# Shaping a minibinder for a transcriptional repressor

The target is a transcriptional repressor from an Oscillospiraceae bacterium.

Target sequence: MKQKRNTFQRKTVFETVGELLGHPTANQVYLKAREKCPNISRGTVYRNLNVLSDDKRINRIKVPGIVRYDSKLEPHYHFICTACHEVSDVPIPYQSQLNDRLAKDTGFKVNLHRTVFEGICEKCREE

Starting minibinder sequence: DEFDEDDFDDPDVDALFAEAERGAYAGLGGPGERFARTLARMVRQGKLSPRAAEAIFRVFAPHLSDDEARYGLRLLRRELARIERQQ

The two are predicted to dock like this:
């Protein structure tokens, strides 16, 4: 029974990340997950988000001031609106050649780069 | 490494995560220090084992800056060692 409960809780957290629009915070995942698992605690949600992130089933987006989660696994870029604080995917394809160029120029082994663009989103500009 | 997952469901642990999420404490020390000191207090009160306290800290650590996570874990370990010496 305890093992089946733990499996159901992790599945619920995983599904919740995929069901929420945008890039949810741990608190947003917690509040939504409680609709299916009323007894789930914040600690259990955080633990399962860590397990899912470590297992590469979801990605953690660490931006200044907050951590968000993303069910899209392929490398991609994010935009943060500094007015409304929403996080968006950016349509620019991941530029792996930047990793290769840096490695060639420095001799570093370059595994990954991350880019977060900051600015004012279309909705906030239209005010 | 091994701990009872039910420790994460403790109401005081739940409150700790809720308070940490708000980032509301403006007193001395950063969020890593506050999280570590609260866990150490729970161990002193017999509410958590030292292993559970470290596991809970490590689960929250990704939500801290690297500096706050390192400082908080070092502080937690120091406090846990002090508690052990007092017993």
């Amino acid at each position: 029974m305890k093992q089946k409960r733990n499996t159901f809780q992790r599945k619920t957290v995983f599904e919740t990340v995929g069901e929420l629009l945008g890039h949810p915070t741990a608190n947003q995942v917690y509040l939504k997950a409680r609709e299916k698992c009323p007894n789930i605690s914040r600690g259990t949600v955080y633990r399962n988000l860590n397990v899912l992130s470590d297992d590469k089933r979801i990605n953690r987006i660490k931006v200044p001031g907050i951590v968000r989660y993303d069910s899209k696994l392929e490398p991609h870029y994010h935009f943060i609106c500094t007015a409304c604080h929403e996080v968006s995917d950016v349509p620019i394809p991941y530029q792996s050649q930047l990793n290769d160029r840096l490695a060639k120029d420095t001799g570093f082994k370059v595994n990954l780069h991350r880019t977060v663009f900051e600015g004012i989103c279309e909705k906030c500009r239209e005010e | 490494d091994e701990f009872d997952e039910d420790d994460f469901d403790d109401p005081d642990v739940d409150a700790l995560f809720a308070e940490a999420e708000r980032g509301a404490y403006a007193g001395l020390g950063g969020p890593g220090e506050r999280f570590a000191r609260t866990l150490a207090r729970m161990v002193r009160q017999g509410k958590l084992s030292p292993r559970a306290a470290e596991a809970i800290f490590r689960v929250f650590a990704p939500h801290l800056s690297d500096d706050e996570a390192r400082y908080g874990l070092r502080l937690l370990r120091r406090e846990l060692a002090r508690i052990e010496r007092q017993q």

Every structure and binding outcome here is a prediction drawn from a modelled interface, and none has been measured.

## The first helix and the end of the fourth

Would Glu5Gln and Asp9Gly, both in the binder's first helix, be worth keeping? No, predicted binding declines. In the starting design, Glu5 forms a salt bridge with target Arg47 and a hydrogen bond to target Asn6, while Asp9 hydrogen-bonds to target Ser41 and Thr44. Neither replacement keeps a lasting contact. The binder shifts and loses salt bridges to target Lys2 and Arg42, suggesting that one or both acids help position it. The starting design remains the incumbent.

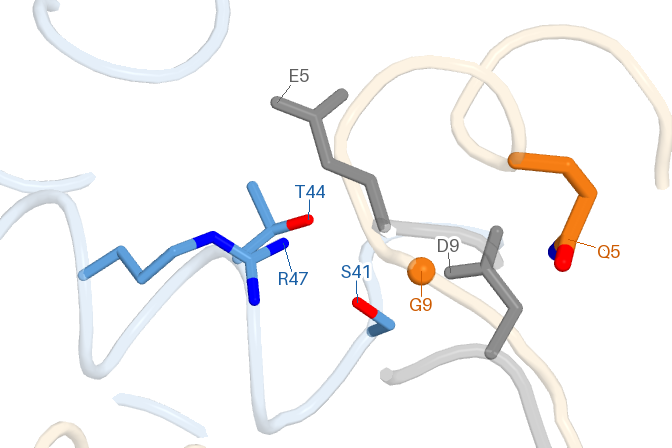
Glu5Gln and Asp9Gly, with the old binder laid onto the new pose, showing old side chains in gray, new in orange, and target Ser41, Thr44 and Arg47 in blue. Here and below, any dashes link polar atoms that lie close in one sampled model; the description keeps to bonds found in a majority of the models.

What would you expect from Leu64Glu and Ser65Gly, in the loop after the binder's fourth helix? Probably much weaker binding, as no reliable bound arrangement is predicted. Leu64's backbone normally hydrogen-bonds to target Lys62, which Ser65 only grazes. An acid near a lysine sounds attractive, but removing leucine and adding flexible glycine may unsettle the loop.

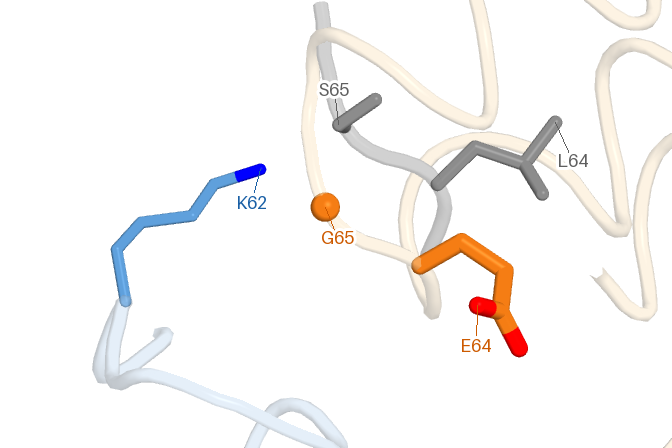
Leu64Glu and Ser65Gly beside target Lys62.

Which way do Arg58Ser and Pro62Ile, in the binder's fourth helix, shift affinity? Neither way; predicted affinity is about the same. Serine brushes target Asn50 as arginine does, and isoleucine preserves proline's contact with target Arg60 and its backbone hydrogen bond to target Lys62. These contacts seem to tolerate different side chains, but the pair is not carried forward.

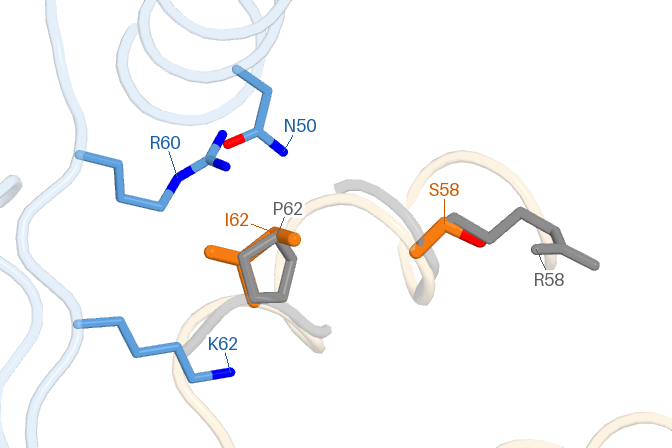
Pro62Ile and Arg58Ser with target Asn50, Arg60 and Lys62.

Is there any binding benefit from Glu5Arg and Asp9Asn in the first helix? None; the pair is a predicted liability. Binder Arg5 finds no stable partner, and Asn9 merely skims target Ser41. The binder moves, making new contacts around target Thr25, Gly65 and Ile66 while its Phe8 loses hold of target Ser41 and Arg47. A positive residue is plausibly a poor replacement for an acid that pairs with arginine.

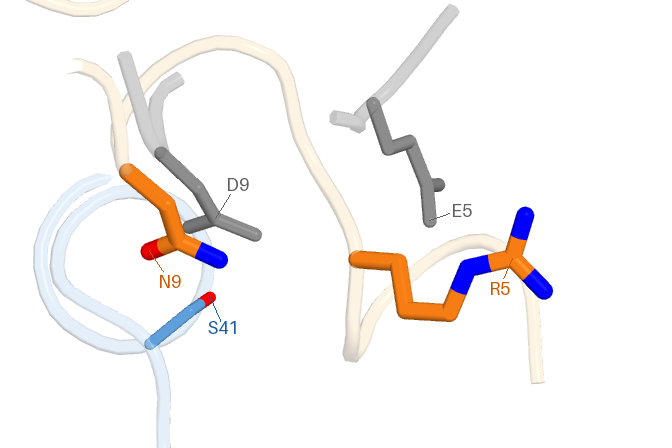
Asp9Asn and Glu5Arg with target Ser41, the old binder overlaid on the new pose.

Does the variant with Phe8Leu in the first helix and Arg51Ala in the fourth hold the target more tightly? Seemingly yes, by prediction. Leucine rests against target Gly43 and Arg47 and keeps the backbone hydrogen bond to target Ser41, just as phenylalanine does. Binder position 51 has no lasting contact in either form, and Asp9 gives up its packing against target Ser41. The contacts do not explain the gain, so neither substitution can claim it alone. Both enter the new incumbent.

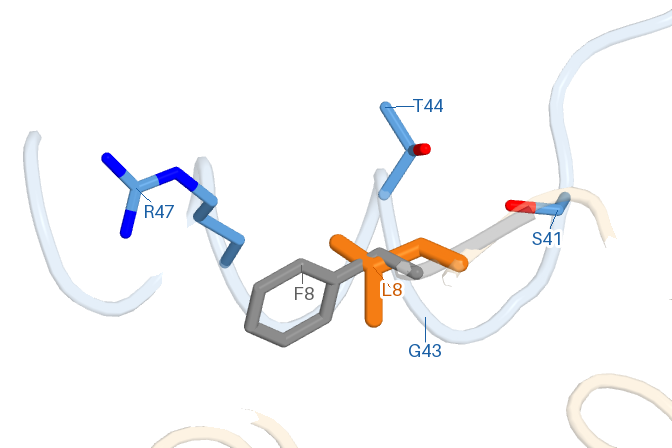
Phe8Leu among target Ser41, Gly43, Thr44 and Arg47.

Is the variant with Tyr25Phe in a loop and His63Gln in the fourth helix predicted to bind more strongly? Yes, it appears to. Binder residue 25 makes no persistent contact before or after. Gln63 retains histidine's packing against target Tyr46 and Val67 and its hydrogen bond to target Tyr69, though it no longer packs against that tyrosine. A flexible, neutral amide may suit this partly polar site, but the loop substitution could also contribute. This variant becomes the incumbent.

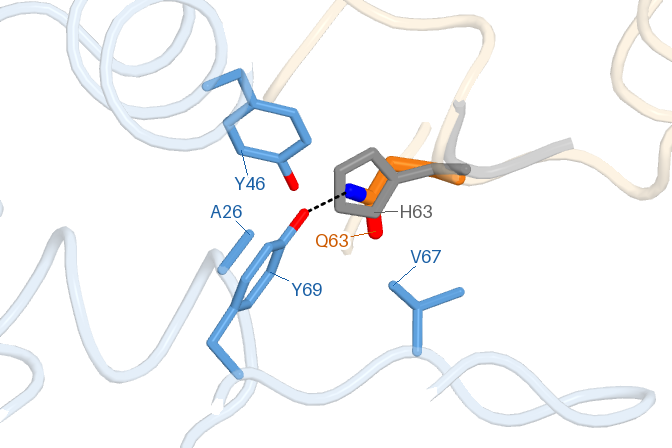
His63Gln with target Ala26, Tyr46, Val67 and Tyr69.

## The acidic face of the first two helices

If Asp6Ser and Asp9Leu were adopted in the first helix, would they be worth keeping? No, modelled binding declines. The incumbent's Asp6 forms salt bridges with target Lys2 and Arg5, and serine loses both. Leu9 cannot supply aspartate's side-chain hydrogen bond to target Ser41, and only brushes that residue and target Asn39 and Thr44. This charged, polar patch seems to prefer acids.

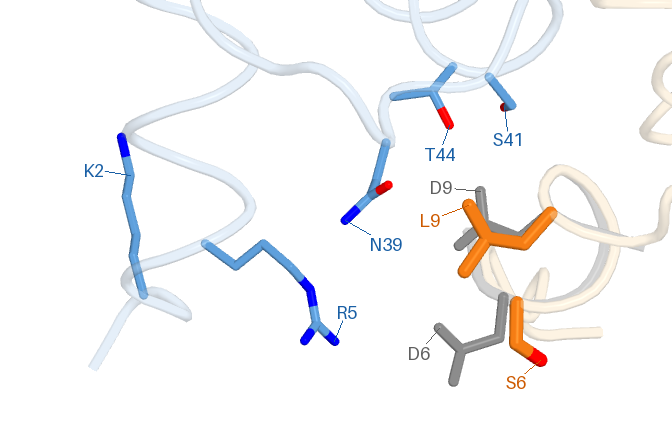
Asp9Leu and Asp6Ser with target Lys2, Arg5, Asn39, Ser41 and Thr44.

What should Leu8Ile, together with Glu21Asp in the second helix, do to binding strength? The prediction is that they weaken it. Ile8 still meets target Gly43 and Arg47 but loses the backbone hydrogen bond to target Ser41. The shorter Asp21 keeps the salt bridge to target Arg42 and the hydrogen bond to target Tyr46, yet no longer packs against that arginine. Binder Glu5 also loses its salt bridge. Even modest differences in branching and reach may disturb the fit.

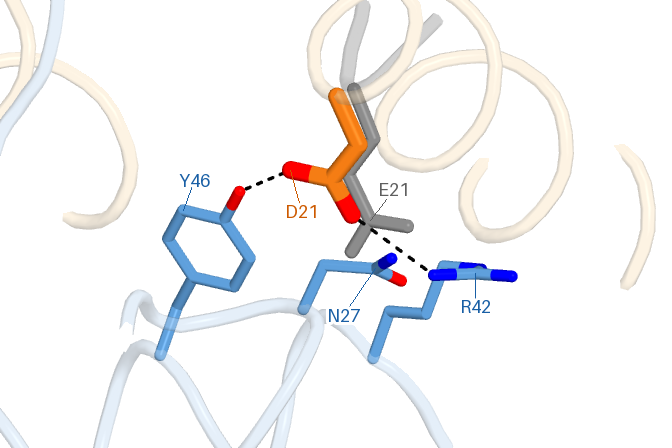
Glu21Asp with target Asn27, Arg42 and Tyr46.

In which direction do Glu21Met and Gln63Glu move affinity? Downward; predicted affinity drops sharply. Binder Met21 lies against target Arg42 and Tyr46 but offers neither the salt bridge nor the hydrogen bond that glutamate makes there. Glu63 still hydrogen-bonds to target Tyr69 but leaves target Val67. Elsewhere, binder Phe17 parts from target Tyr46, and Leu64 loses its bond to target Lys62. New contacts from binder Asp9 and Asp14 apparently cannot compensate.

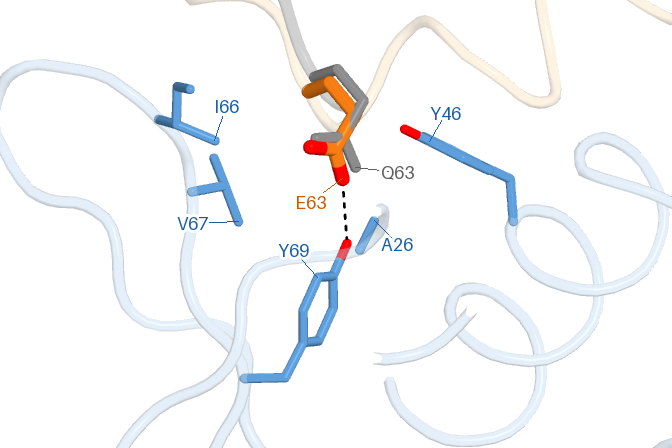
Gln63Glu with target Ala26, Tyr46, Ile66, Val67 and Tyr69.

Does any benefit come from Asp9Ser in the first helix and Asp14Arg in the second? None; they are a large predicted liability. The incumbent's Asp14 holds target Arg42 by a salt bridge and a hydrogen bond to its backbone, while Asp9 bonds to target Ser41. Neither replacement engages the target consistently, and the binder settles differently, losing salt bridges to target Lys2 and Arg47. Repulsion between binder Arg14 and target Arg42 is a likely contributor.

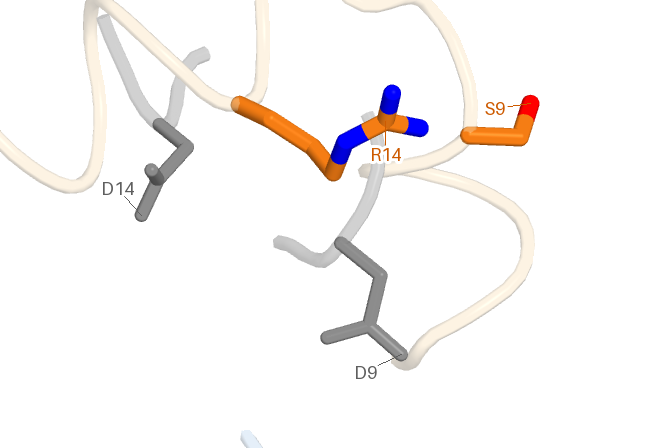
Asp14Arg and Asp9Ser, with the old binder superimposed on the new pose.

## Around target Lys62 and Tyr46

Does the variant with Leu64Phe in the loop and Asp66Ser in the fifth helix grip more tightly? Seemingly not; its predicted grip loosens. Phe64 lacks leucine's backbone hydrogen bond to target Lys62, and Ser66 loses aspartate's faint contact with the same lysine. A side chain can influence where its backbone sits, so the larger ring may displace the loop, though removing a nearby negative charge could matter too.

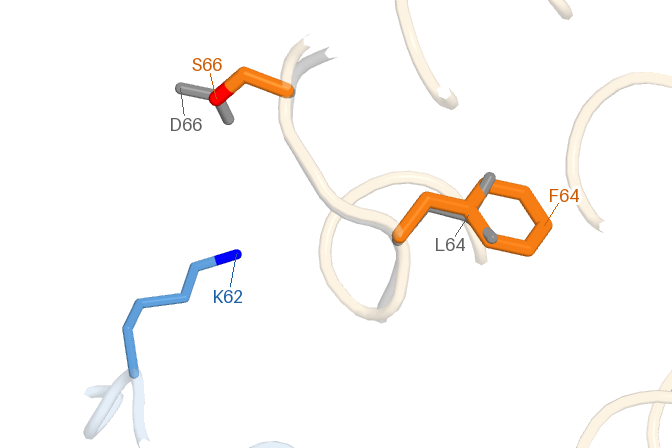
Leu64Phe and Asp66Ser near target Lys62.

Is the variant with Glu5Gly in the first helix and Phe17Pro in the second predicted to bind more strongly? No, it appears to bind far more weakly, with no dependable placement on the target. The incumbent's Phe17 covers target Arg42, Gly43 and Tyr46, and its Glu5 pairs with target Arg47. Both side chains are gone, and since glycine and proline tend to destabilize helices, the binder's fold may suffer as well.

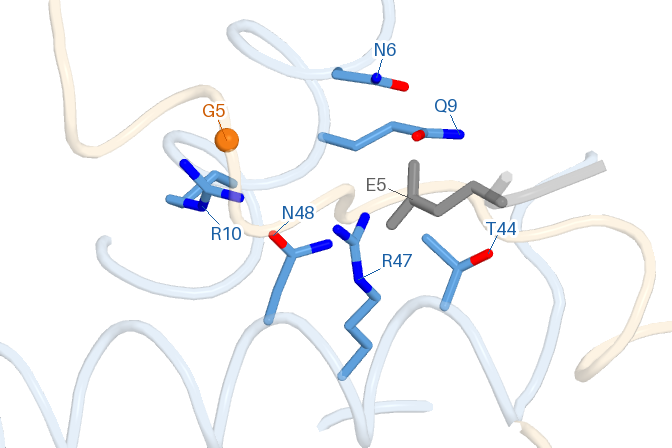
Glu5Gly, laid onto the earlier design's pose, with target Asn6, Gln9, Arg10, Thr44, Arg47 and Asn48.

Would Phe3Tyr, near the binder's amino terminus, and Gln63Phe be worth adopting? No, computed binding declines steeply. Residue 3 only grazes target Arg47 either way. Phe63 adds packing against target Ala26 and Tyr69 but cannot make glutamine's hydrogen bond to Tyr69. Binder Asp6 also loses its bridge to target Lys2, and Pro62 its contact with target Arg60. Extra nonpolar contact seems a poor exchange for the bond that histidine and glutamine both supply.

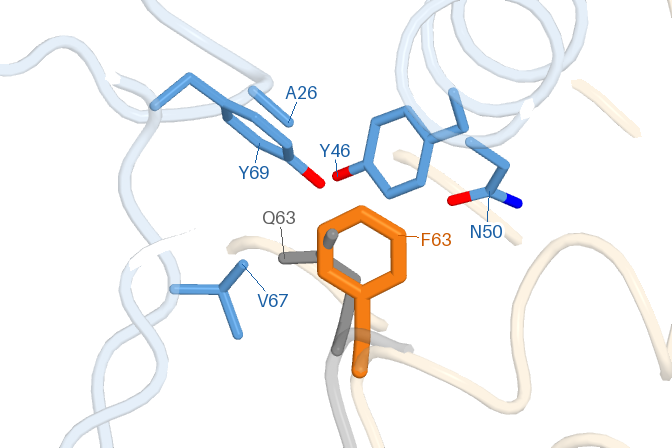
Gln63Phe with target Ala26, Tyr46, Asn50, Val67 and Tyr69.

## Along the target helix from Arg42 to Asn50

What would you expect from Leu8Phe in the first helix and Ala18Lys in the second? Probably weaker binding, according to the model. The restored phenylalanine sits against target Gly43 and Arg47, this time without the backbone hydrogen bond to target Ser41. Lys18 touches target Arg42 as alanine does, but brings a positive charge close to it. Either that repulsion or the altered fit at position 8 could account for the decline.

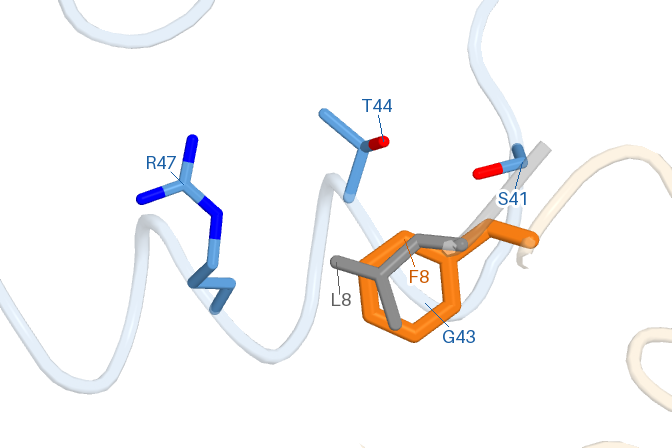
Leu8Phe among target Ser41, Gly43, Thr44 and Arg47.

Which way does affinity go with Asp4Glu in the binder's opening loop and Asp14Tyr in its second helix? Far downward in the prediction, which yields no convincing complex. The incumbent's Asp4 pairs with target Lys2, and Asp14 with target Arg42. Glutamate preserves the first charge, whereas tyrosine replaces the second with a bulky neutral ring. Position 14 is therefore the likelier cause, although the variant does not isolate it.

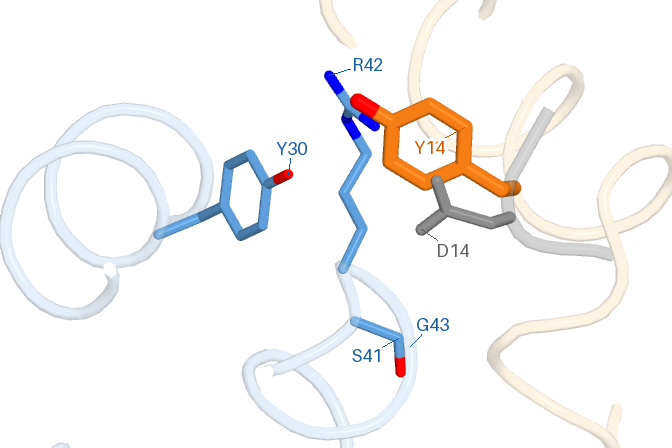
Asp14Tyr, placed on the earlier design's pose, with target Tyr30, Ser41, Arg42 and Gly43.

Is anything gained from Leu8Tyr and Ala18Trp? Nothing; they are predicted to harm binding. Binder Tyr8 keeps leucine's contacts, Trp18 reaches target Asn27 as well as Arg42, and Glu5 gains a hydrogen bond to target Thr44. However, binder Asp6 loses its salt bridge to target Lys2, and Asp9 its hydrogen bond to target Ser41. Accommodating the larger rings may pull these acids out of position.

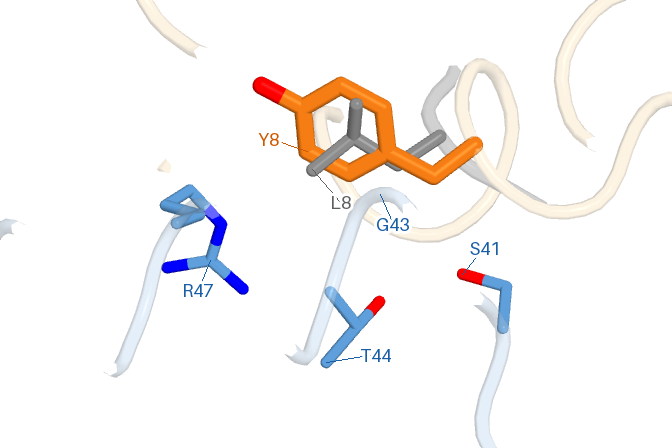
Leu8Tyr among target Ser41, Gly43, Thr44 and Arg47.

Does the variant with Glu5Ser in the first helix and Val59Gln in the fourth hold on more tightly? Seemingly not; its predicted grip loosens greatly, and its position on the target becomes uncertain. The incumbent's Val59 nestles against target Tyr46 and Arg47, with a backbone hydrogen bond to target Asn50. Since Glu5 also engages Arg47, the pair probably deprives that arginine of both its charged partner and a compact nonpolar neighbour.

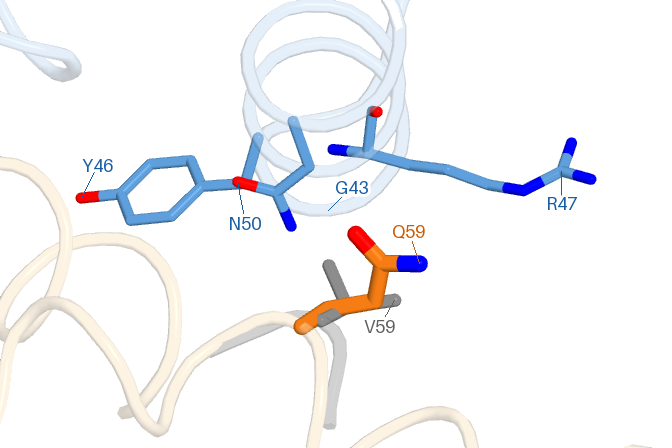
Val59Gln, overlaid on the earlier design's pose, with target Gly43, Tyr46, Arg47 and Asn50.

Is the Glu5Tyr and Val59Arg variant predicted to bind more strongly? No, it appears to bind far more weakly, and no trustworthy bound structure emerges. Tyrosine cannot replace the salt bridge to target Arg47, while arginine puts a long, positive side chain where valine rests against that same residue. Crowding and repulsion are reasonable inferences, though there are no reliable new contacts to confirm them.

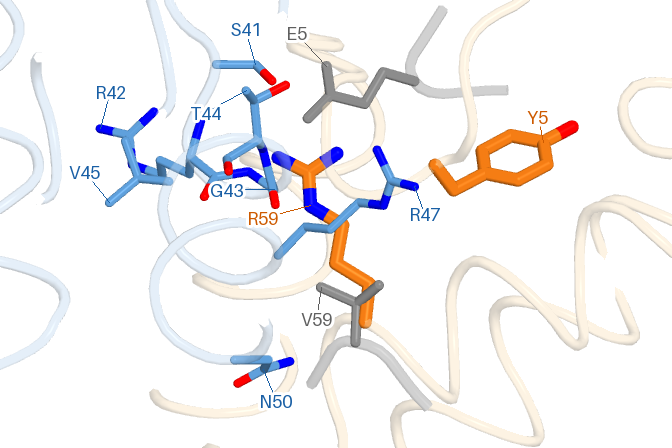
Glu5Tyr and Val59Arg, laid onto the earlier design's pose, with target residues including Gly43, Thr44, Arg47 and Asn50.

## The whole interface

The best design overall carries Phe8Leu, Tyr25Phe, Arg51Ala and His63Gln, and is predicted to bind far better than the start, with a confidently modelled interface.

Its sequence: DEFDEDDLDDPDVDALFAEAERGAFAGLGGPGERFARTLARMVRQGKLSPAAAEAIFRVFAPQLSDDEARYGLRLLRRELARIERQQ

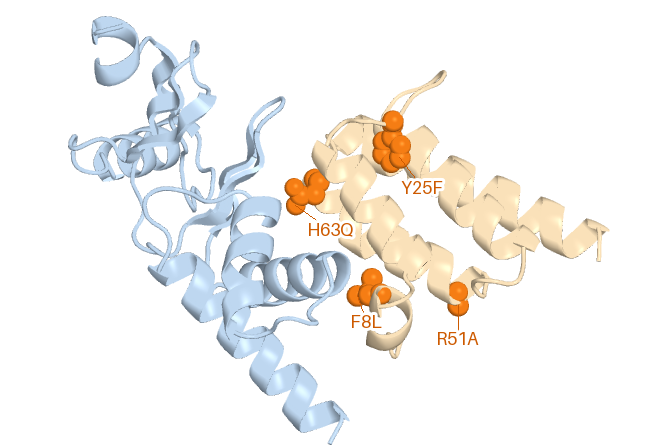
The final complex, with the target in pale blue, the binder in pale orange, and side chains that differ from the start as orange spheres.

The predictions favor an acidic binder face matched to the target's basic residues. Binder Asp4 and Asp6 meet target Lys2, with Asp6 also reaching target Arg5. Binder Glu5 pairs with target Arg47, Asp14 and Glu21 with target Arg42, and Asp9 hydrogen-bonds to target Ser41. Every variant that removes an acid from binder position 5, 9 or 14 fares worse, although each carries a second substitution.

Alongside these charges, the models favor nonpolar packing around target Gly43, Tyr46 and the flanking arginines, supplied by binder Leu8, Phe17, a small Ala18, Val59 and Phe60. At binder position 63 they favor a neutral hydrogen-bonding side chain such as glutamine, facing target Tyr69. The backbone at binder positions 62 and 64 holds target Lys62, with proline or isoleucine tolerated at 62 and leucine best retained at 64.

With the caution that paired substitutions share the blame, the predictions argue against positive charges at binder positions 5, 14, 18 and 59, bulky rings at 8, 18 and 63, and glycine or proline in place of contact residues in the first two helices. Above all, they favor preserving salt bridges and hydrogen bonds over adding bulk to touch more of the target.